# Mutations at a nanobody interface with a Caulobacter DUF736 protein

A histidine marks the modelled binding site on the target, a DUF736 domain-containing protein from Caulobacter. It sits in a loop, between two acidic residues on one side and a valine on the other, while β-strands supply much of the remaining site.

Target sequence: MTTIGAFTQDGEAYVGQLSTLSQEASLRLVPAQKSGERQPDYRLLKMLGEGAGYLDCGAGWKVDDDSSGALVNVKIDDPAWAAPIHARLMRGEDHVLPLVWIRRADPPASPPTSG

Starting nanobody (VHH) sequence: QVQLVESGGGPVEAGGSLRLSCAASGRTFGIFAVAWFRQAPGKEREFLSVLFWLSGITSIADSVKGRFTMSRDPAKITVYLQMNGLKPEDTAVYYCAAMGWRDYRSYSDPGSYADWGQGTQVTVSS

Predicted structure:
């Protein structure tokens, strides 16, 4: 598990930064209007700069049982990526909430086609 | 890196007020938090306040709560420390410091801050 960002709470939203080797972004996790139980609790928005608006880049789901310290399960995606990033917004101290990436297990490799 | 320049220090009479400014320039997109510290002669640096840049949330040290407040102007990339009810024991060099989120250990720990200003002297006479 790797910390890839940090957020602070801004009302009912969270706002923060993400940095990896290939990505840097300012992000906002805003409450979503939920139309069903499986729908996300949050939209994840990339801030594009002063006056430039936002890019919708993912979603978040509240964690019901927080024994692990997680508050929101976050999915981040880009059409250029082979797979989305799955992360957790964790309860933190002193207003700072780490965003922690969890590598998912790869599925087993397909058997080679016999020649 | 971020360059930080403090201003607004100087002499003031006990009971008076000052507003310190800290203007940031350079790679300011990397700022996660900005803080004020002070250091009196022969003492360790003391945390005073922090502002988290994107949310605007502040936290103020108990020793100055009620007298000092922190604010920002996003257009000028500047933070302020409003100091009221100044006392002779507030005499110190006041420093502005900036932190990226990767350096975060604690907002009150000077070691969390990679960029520091040169400081501005505040002298409170009785």
């Amino acid at each position: 598990m790797t910390t890839i960002g940090a957020f602070t709470q801004d009302g009912e939203a969270y706002v923060g930064q993400l940095s990896t080797l290939s990505q840097e972004a300012s992000l906002r996790l805003v409450p979503a209007q939920k139309s069903g139980e499986r729908q996300p609790d949050y939209r994840l928005l990339k801030m594009l700069g002063e006056g430039a608006g936002y890019l919708d880049c993912g979603a978040g789901w509240k964690v019901d049982d927080d024994s692990s310290g997680a508050l929101v399960n976050v999915k981040i995606d880009d059409p250029a990526w082979a797979a989305p990033i799955h992360a957790r917004l964790m309860r933190g101290e002193d207003h700072v909430l780490p965003l922690v990436w969890i590598r998912r297990a790869d599925p087993p490799a397909s058997p080679p086609t016999s020649g | 890196q971020v360059q930080l320049v403090e201003s607004g220090g100087g002499p003031v009479e006990a009971g008076g007020s000052l507003r310190l400014s800290c203007a940031a320039s350079g790679r300011t997109f990397g700022i996660f938090a900005v803080a004020w510290f002070r250091q009196a002669p022969g003492k360790e640096r003391e945390f005073l306040s922090v502002l988290f840049w994107l949310s605007g949330i502040t936290s103020i040290a108990d020793s100055v709560k009620g007298r000092f407040t922190m604010s920002r102007d996003p257009a000028k990339i500047t933070v302020y420390l409003q100091m009221n009810g100044l006392k002779p024991e507030d005499t110190a060099v006041y420093y502005c410091a900036a932190m990226g989120w990767r350096d975060y250990r604690s907002y009150s720990d000077p070691g969390s801050y990679a960029d520091w200003g040169q400081g501005t002297q505040v002298t409170v006479s009785s």

All structures here are computed, and the effect of each mutation is inferred from those predictions rather than measured. Numbering runs sequentially along each chain and follows no antibody scheme. Each trial mutates the parent sequence, the best binder so far, and is compared with it. The binder meets the target through three loops, CDR1, CDR2 and CDR3.

## CDR2 against the strands and the histidine

Model output for the first trial, Leu54 to Ile, indicates greatly impaired binding. In the parent sequence, this CDR2 leucine rests against target Val15 and Gly16. Isoleucine is equally large but branches closer to the backbone, which may fit the strand surface poorly. The variant cannot be placed reliably on the target, so its contacts are unknown, and Leu54 stays.

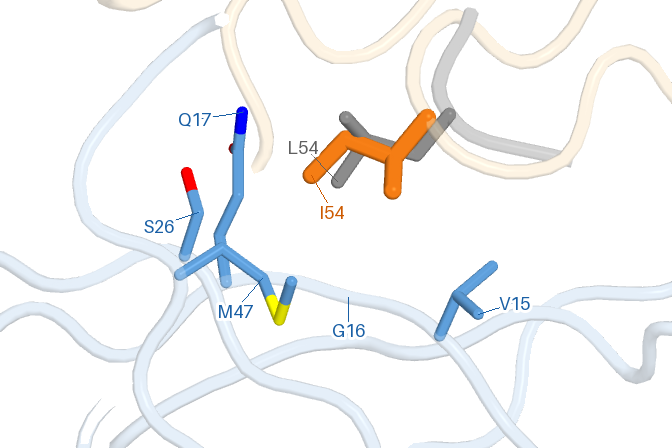
Binder Leu54 to Ile is shown near target Val15, Gly16 and Met47, with the old side chain gray, the new one orange and target residues blue. The close-ups each come from a single predicted structure, whose polar contacts are dashed; the text goes by what most predictions agree on, which may be fewer bonds.

With Phe52 to Leu and Ile57 to Phe in place in CDR2, predicted binding falls sharply. Binder Phe52 originally lies against target Thr8, His95 and Val96, spanning strand and loop, and binder Ile57 also meets the histidine. The variant has no dependable bound structure. Leucine may not cover the surface that the flat ring does, although either mutation could be responsible, and neither is kept.

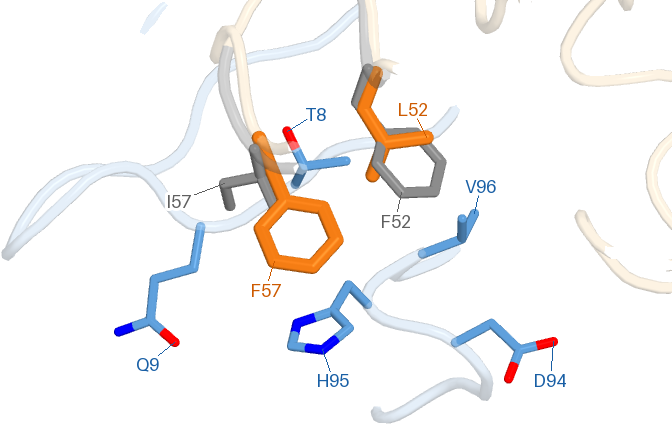
Binder Phe52 to Leu and Ile57 to Phe are shown with target Thr8, Gln9, His95 and Val96.

## CDR3 at the acidic loop

The predicted affinity of the Tyr104 to Asp variant comes out far behind that of the parent sequence. The CDR3 tyrosine hydrogen-bonds to the backbone of target Glu93 and leans on target Val96, whereas the aspartate variant has no clear binding position. Aspartate removes the ring and probably brings a negative charge close to target Glu93 and Asp94, where it would be repelled. The mutation is dropped.

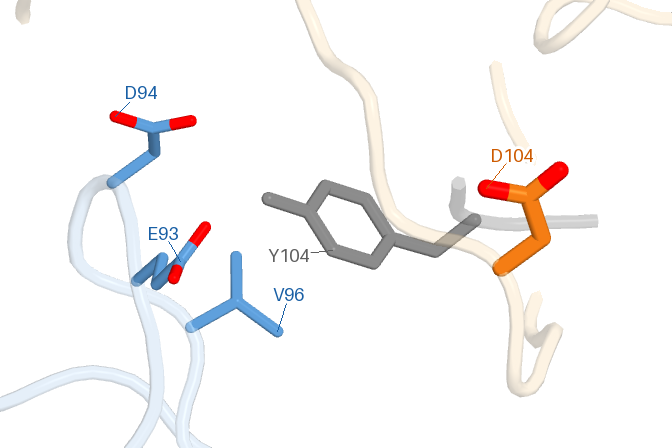
Binder Tyr104 to Asp is overlaid on the parent pose beside target Glu93, Asp94 and Val96.

For Tyr104 to Phe, the model indicates improved binding. Removing the hydroxyl removes the hydrogen bond to target Glu93, but the ring keeps its contact with target Val96 and now also lies against target Asp94. Ring packing therefore seems to matter more than the hydrogen bond, which may not repay the cost of stripping water from the hydroxyl. This variant becomes the parent sequence.

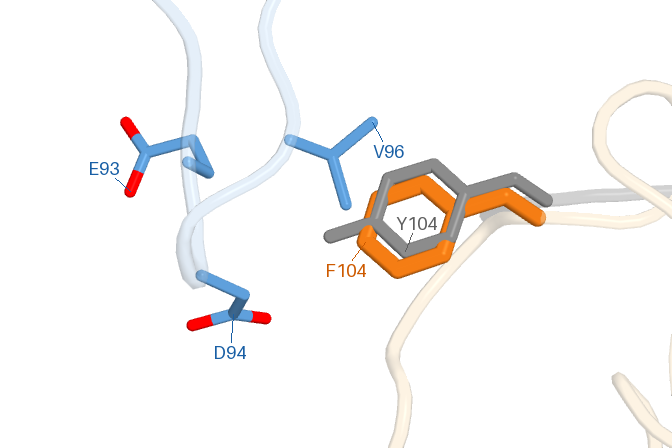
Binder Tyr104 to Phe is shown beside target Glu93, Asp94 and Val96.

## CDR1 and CDR2 around target Thr8 and Val96

With Phe52 to Met and Ser55 to Tyr in place, computed binding drops steeply. In the parent sequence, Phe52 contacts target Thr8, His95 and Val96, and Ser55 hydrogen-bonds to the same threonine. No trustworthy complex emerges for the variant. Flexible methionine may be a poor substitute for a rigid ring, or tyrosine may be too large for the serine's place. Both mutations are discarded.

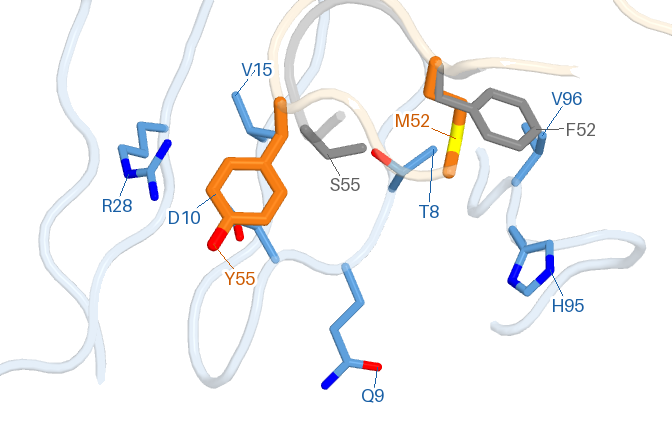
Binder Phe52 to Met and Ser55 to Tyr are overlaid on the parent pose near target Thr8, Asp10, His95 and Val96.

The expected affinity of the variant carrying Phe29 to Leu and Phe32 to Ala trails that of the parent sequence by a wide margin. In CDR1, Phe29 lies against target Glu24, and Phe32 covers target Ala6 and Val96. Alanine would probably leave that nonpolar patch uncovered, but the variant's placement is uncertain and the two effects cannot be separated. Both phenylalanines stay.

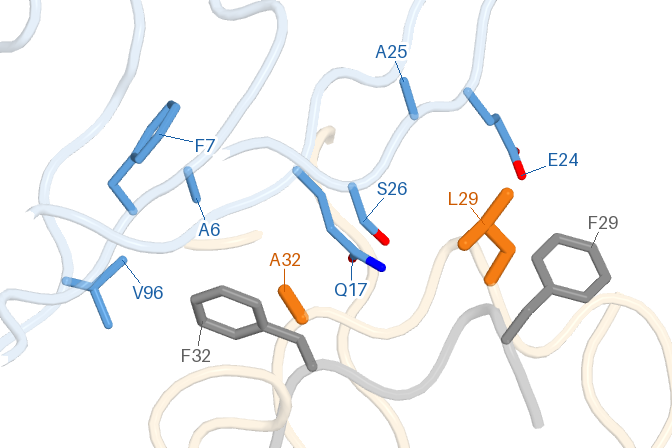
Binder Phe29 to Leu and Phe32 to Ala are shown with target Ala6, Glu24 and Val96.

Model output for Ile31 to Leu with Phe32 to Met points to much weaker binding. Binder Ile31 hydrogen-bonds to target Gln17 through its backbone, as leucine could in principle also do. Methionine keeps position 32 nonpolar but offers target Ala6 and Val96 no flat face. Without a reliable structure for the variant, that explanation is tentative. Neither mutation is retained.

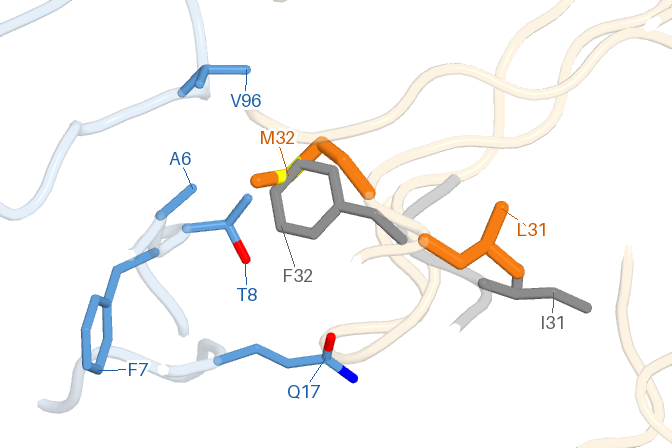
Binder Ile31 to Leu and Phe32 to Met are shown with target Ala6, Gln17 and Val96.

With Phe32 to Val and Phe52 to Leu in place, modelled binding falls a long way. Both binder rings originally touch target Val96, and the variant finds no convincing position on the target. Because both replacements are hydrophobic, the loss suggests that size or shape matters at one or both positions. The parent sequence is unchanged.

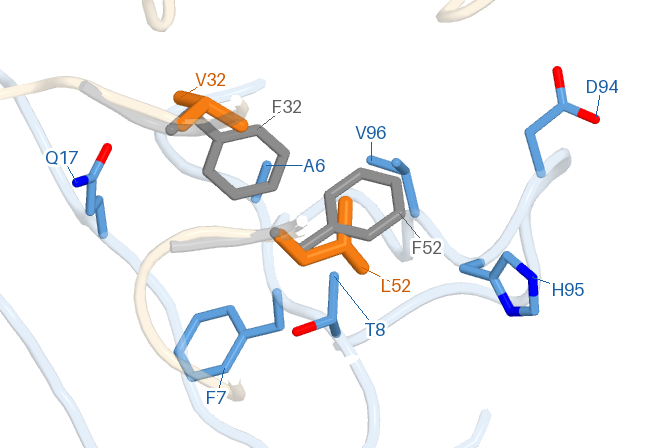
Binder Phe32 to Val and Phe52 to Leu are overlaid on the parent pose near target Ala6, Thr8, His95 and Val96.

The computed affinity of the variant with Gly30 to Leu and Phe32 to Tyr comes out far behind. Binder Gly30 only grazes target Gln17, and the variant's contacts cannot be assigned. Leucine could crowd CDR1 or restrict a backbone shape that glycine allows, while tyrosine would add a polar hydroxyl to a ring that meets nonpolar target Ala6 and Val96. Neither is carried forward.

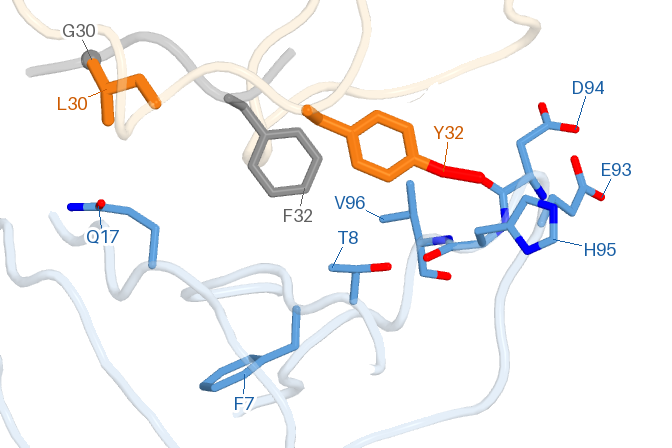
Binder Gly30 to Leu and Phe32 to Tyr are shown with target Phe7, Thr8, Gln17 and Val96.

For Arg27 to Gln with Phe52 to Leu, the model reports severely impaired binding. Arg27 in CDR1 forms a salt bridge with target Glu24 that neutral glutamine cannot reproduce, and the variant's binding position is unresolved. Leucine at binder position 52 has now accompanied three large losses, which casts suspicion on it without isolating its effect. The pair is rejected.

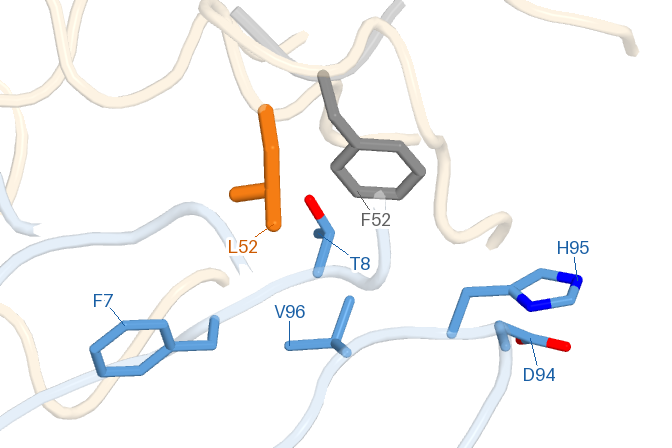
Binder Phe52 to Leu is shown with target Thr8, His95 and Val96.

## CDR2 and CDR3 across the strands and loops

With Trp101 to Tyr and Ser106 to Asn in place in CDR3, predicted binding declines sharply. Binder Trp101 spreads over target Thr3, Ile4, Gly5, Ala6, Gln17 and Ser19 and hydrogen-bonds to that serine, while binder Ser106 only brushes target Asp94. The small glycine and alanine probably leave a flat surface that tryptophan covers better than tyrosine can. The variant gives no dependable complex to confirm this and is set aside.

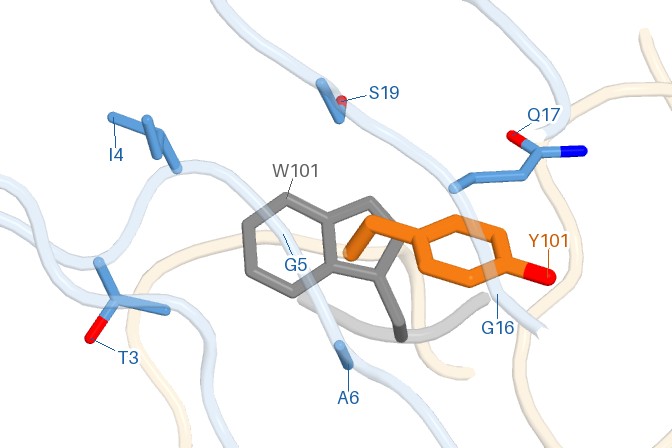
Binder Trp101 to Tyr is shown with target Thr3, Gly5, Ala6, Gln17 and Ser19.

The predicted affinity of the variant with Ile57 to His and Ser59 to Phe, set against the parent sequence, comes out ahead. In CDR2, Ile57 rests on target Gln9 and His95, whereas His57 only skims target Gln9, Asp10 and Gly11. Binder Phe59 now lies against target His95, which the serine scarcely reaches. Binder Phe52 loses its contact with that histidine, and binder Tyr107 gains a backbone hydrogen bond to target Asp94. The new ring-to-ring contact may contribute, but the gain belongs to the pair, and both mutations enter the parent sequence.

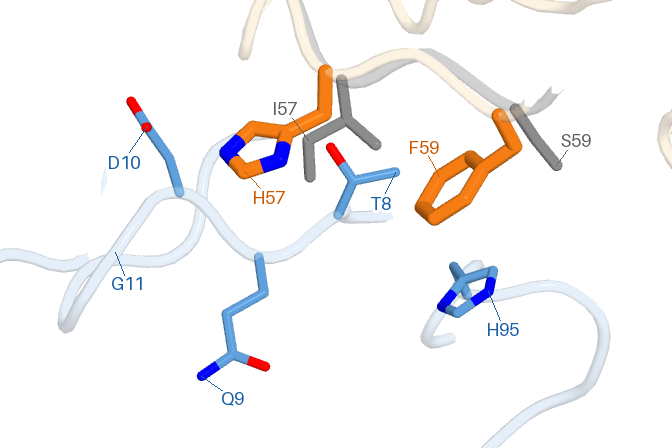
Binder Ile57 to His and Ser59 to Phe are shown with target Gln9, Asp10, Gly11 and His95.

Model output for Leu54 to Thr with Trp101 to Leu shows greatly weakened binding. Threonine offers less nonpolar surface to target Val15 and Gly16. Leucine can neither match tryptophan's breadth over the strands nor make a side-chain hydrogen bond to target Ser19. Either change could explain the loss, and the variant cannot be positioned with confidence. Both are dropped.

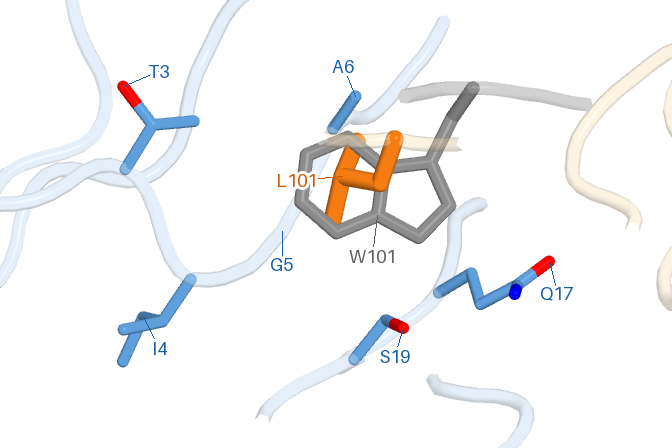
Binder Trp101 to Leu is shown with target Thr3, Gly5, Ala6, Gln17 and Ser19.

With the reversions His57 to Ile and Phe104 to Tyr in place, computed binding falls. Binder Ile57 makes only glancing contact with target Gln9 and Asp10, much as the histidine does. Binder Tyr104 regains its hydrogen bond to the backbone of target Glu93 but gives up the packing against target Asp94, which also loses its bond to the backbone of binder Tyr107. The result agrees with the earlier preference for phenylalanine, though position 57 may contribute. His57 and Phe104 remain.

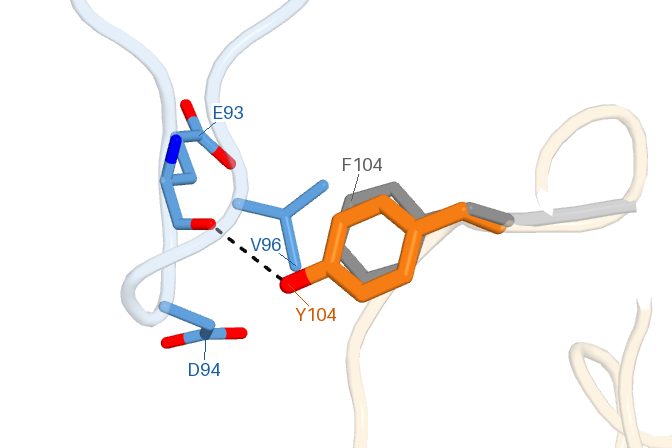
Binder Phe104 to Tyr is shown beside target Glu93, Asp94 and Val96.

The modelled affinity of the variant with Ser106 to Gly and Tyr107 to Thr exceeds that of the parent sequence. Binder Ser106 by now hydrogen-bonds to target Asp94, and glycine gives up that bond. Binder Thr107 keeps both the backbone hydrogen bond and the packing that tyrosine has with this aspartate. In CDR2, Phe52 regains contact with target His95, Leu54 reaches target Ser26, and His57 hydrogen-bonds to target Asp10. The smaller CDR3 residues may together let the binder settle more closely, and both are carried forward.

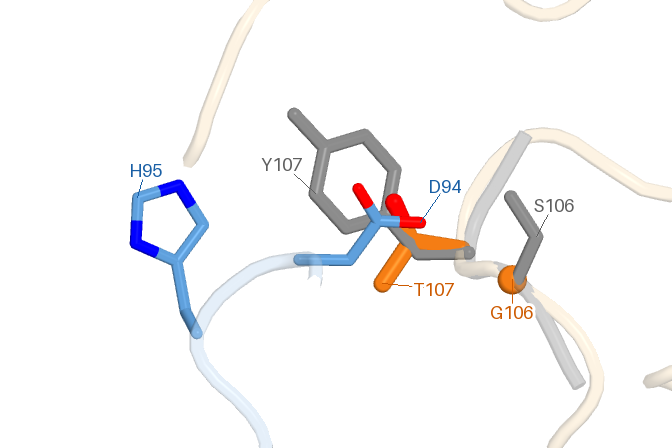
Binder Ser106 to Gly and Tyr107 to Thr are shown with target Asp94 and His95.

For Phe52 to Trp with Phe104 to Trp, the model indicates strongly impaired binding. Binder Trp52 keeps contact with target Thr8 and Val96 but loses target His95. Binder Trp104 meets target Glu93, Asp94 and Val96, just as Phe104 does, and binder Leu54 loses a contact with target Met47. The larger rings may shift the binder, although these modest contact changes do not fully explain so large a loss. Neither mutation is kept.

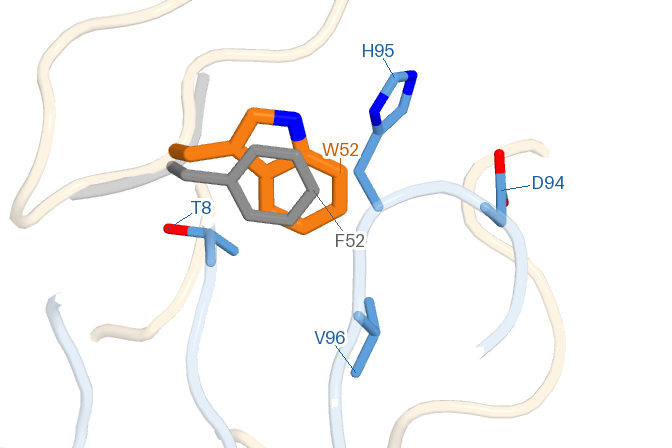
Binder Phe52 to Trp is shown with target Thr8, His95 and Val96.

## The whole interface

The best design carries Ile57 to His, Ser59 to Phe, Tyr104 to Phe, Ser106 to Gly and Tyr107 to Thr. Its predicted binding is far better than that of the starting nanobody, and its interface is modelled with confidence.

Final sequence: QVQLVESGGGPVEAGGSLRLSCAASGRTFGIFAVAWFRQAPGKEREFLSVLFWLSGHTFIADSVKGRFTMSRDPAKITVYLQMNGLKPEDTAVYYCAAMGWRDFRGTSDPGSYADWGQGTQVTVSS

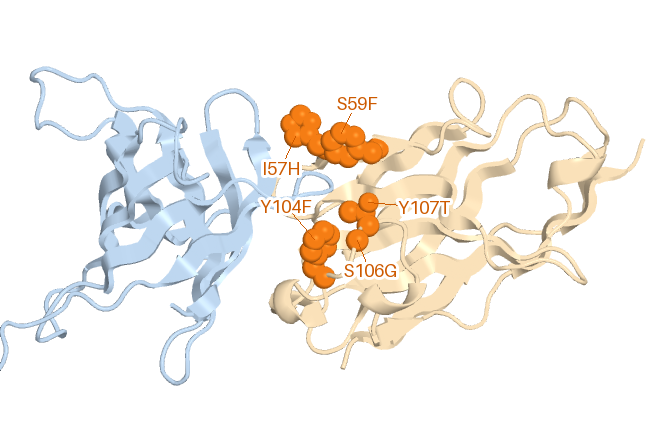
The final complex is shown with the target pale blue, the binder pale orange and the side chains that differ from the start as orange spheres.

The predictions favor a binder with a closely fitted, largely aromatic core. Binder Trp101 covers the strand surface around target Gly5 and bonds to target Ser19, while binder Phe32, Phe52 and Phe104 gather around target Val96. Binder Leu54 lies over target Val15 and Gly16. Single mutations support leucine at 54 and phenylalanine at 104, whereas the evidence for positions 32, 52 and 101 comes from paired changes.

Around this core, the predictions favor binder His57 and Phe59 together, facing target Asp10 and His95 respectively, and the small binder pair Gly106 and Thr107 beside target Asp94. Hydrogen bonds from the backbone of binder Ile31 to target Gln17, and from binder Arg102 to the backbone of target Ser19, are present in both the starting and final designs.

The predictions disfavor isoleucine at binder position 54, aspartate at 104 beside the acidic loop, and combinations that shrink or enlarge the core rings. They do not favor keeping every hydrogen bond, since two of the improved variants give one up while gaining packing against the target.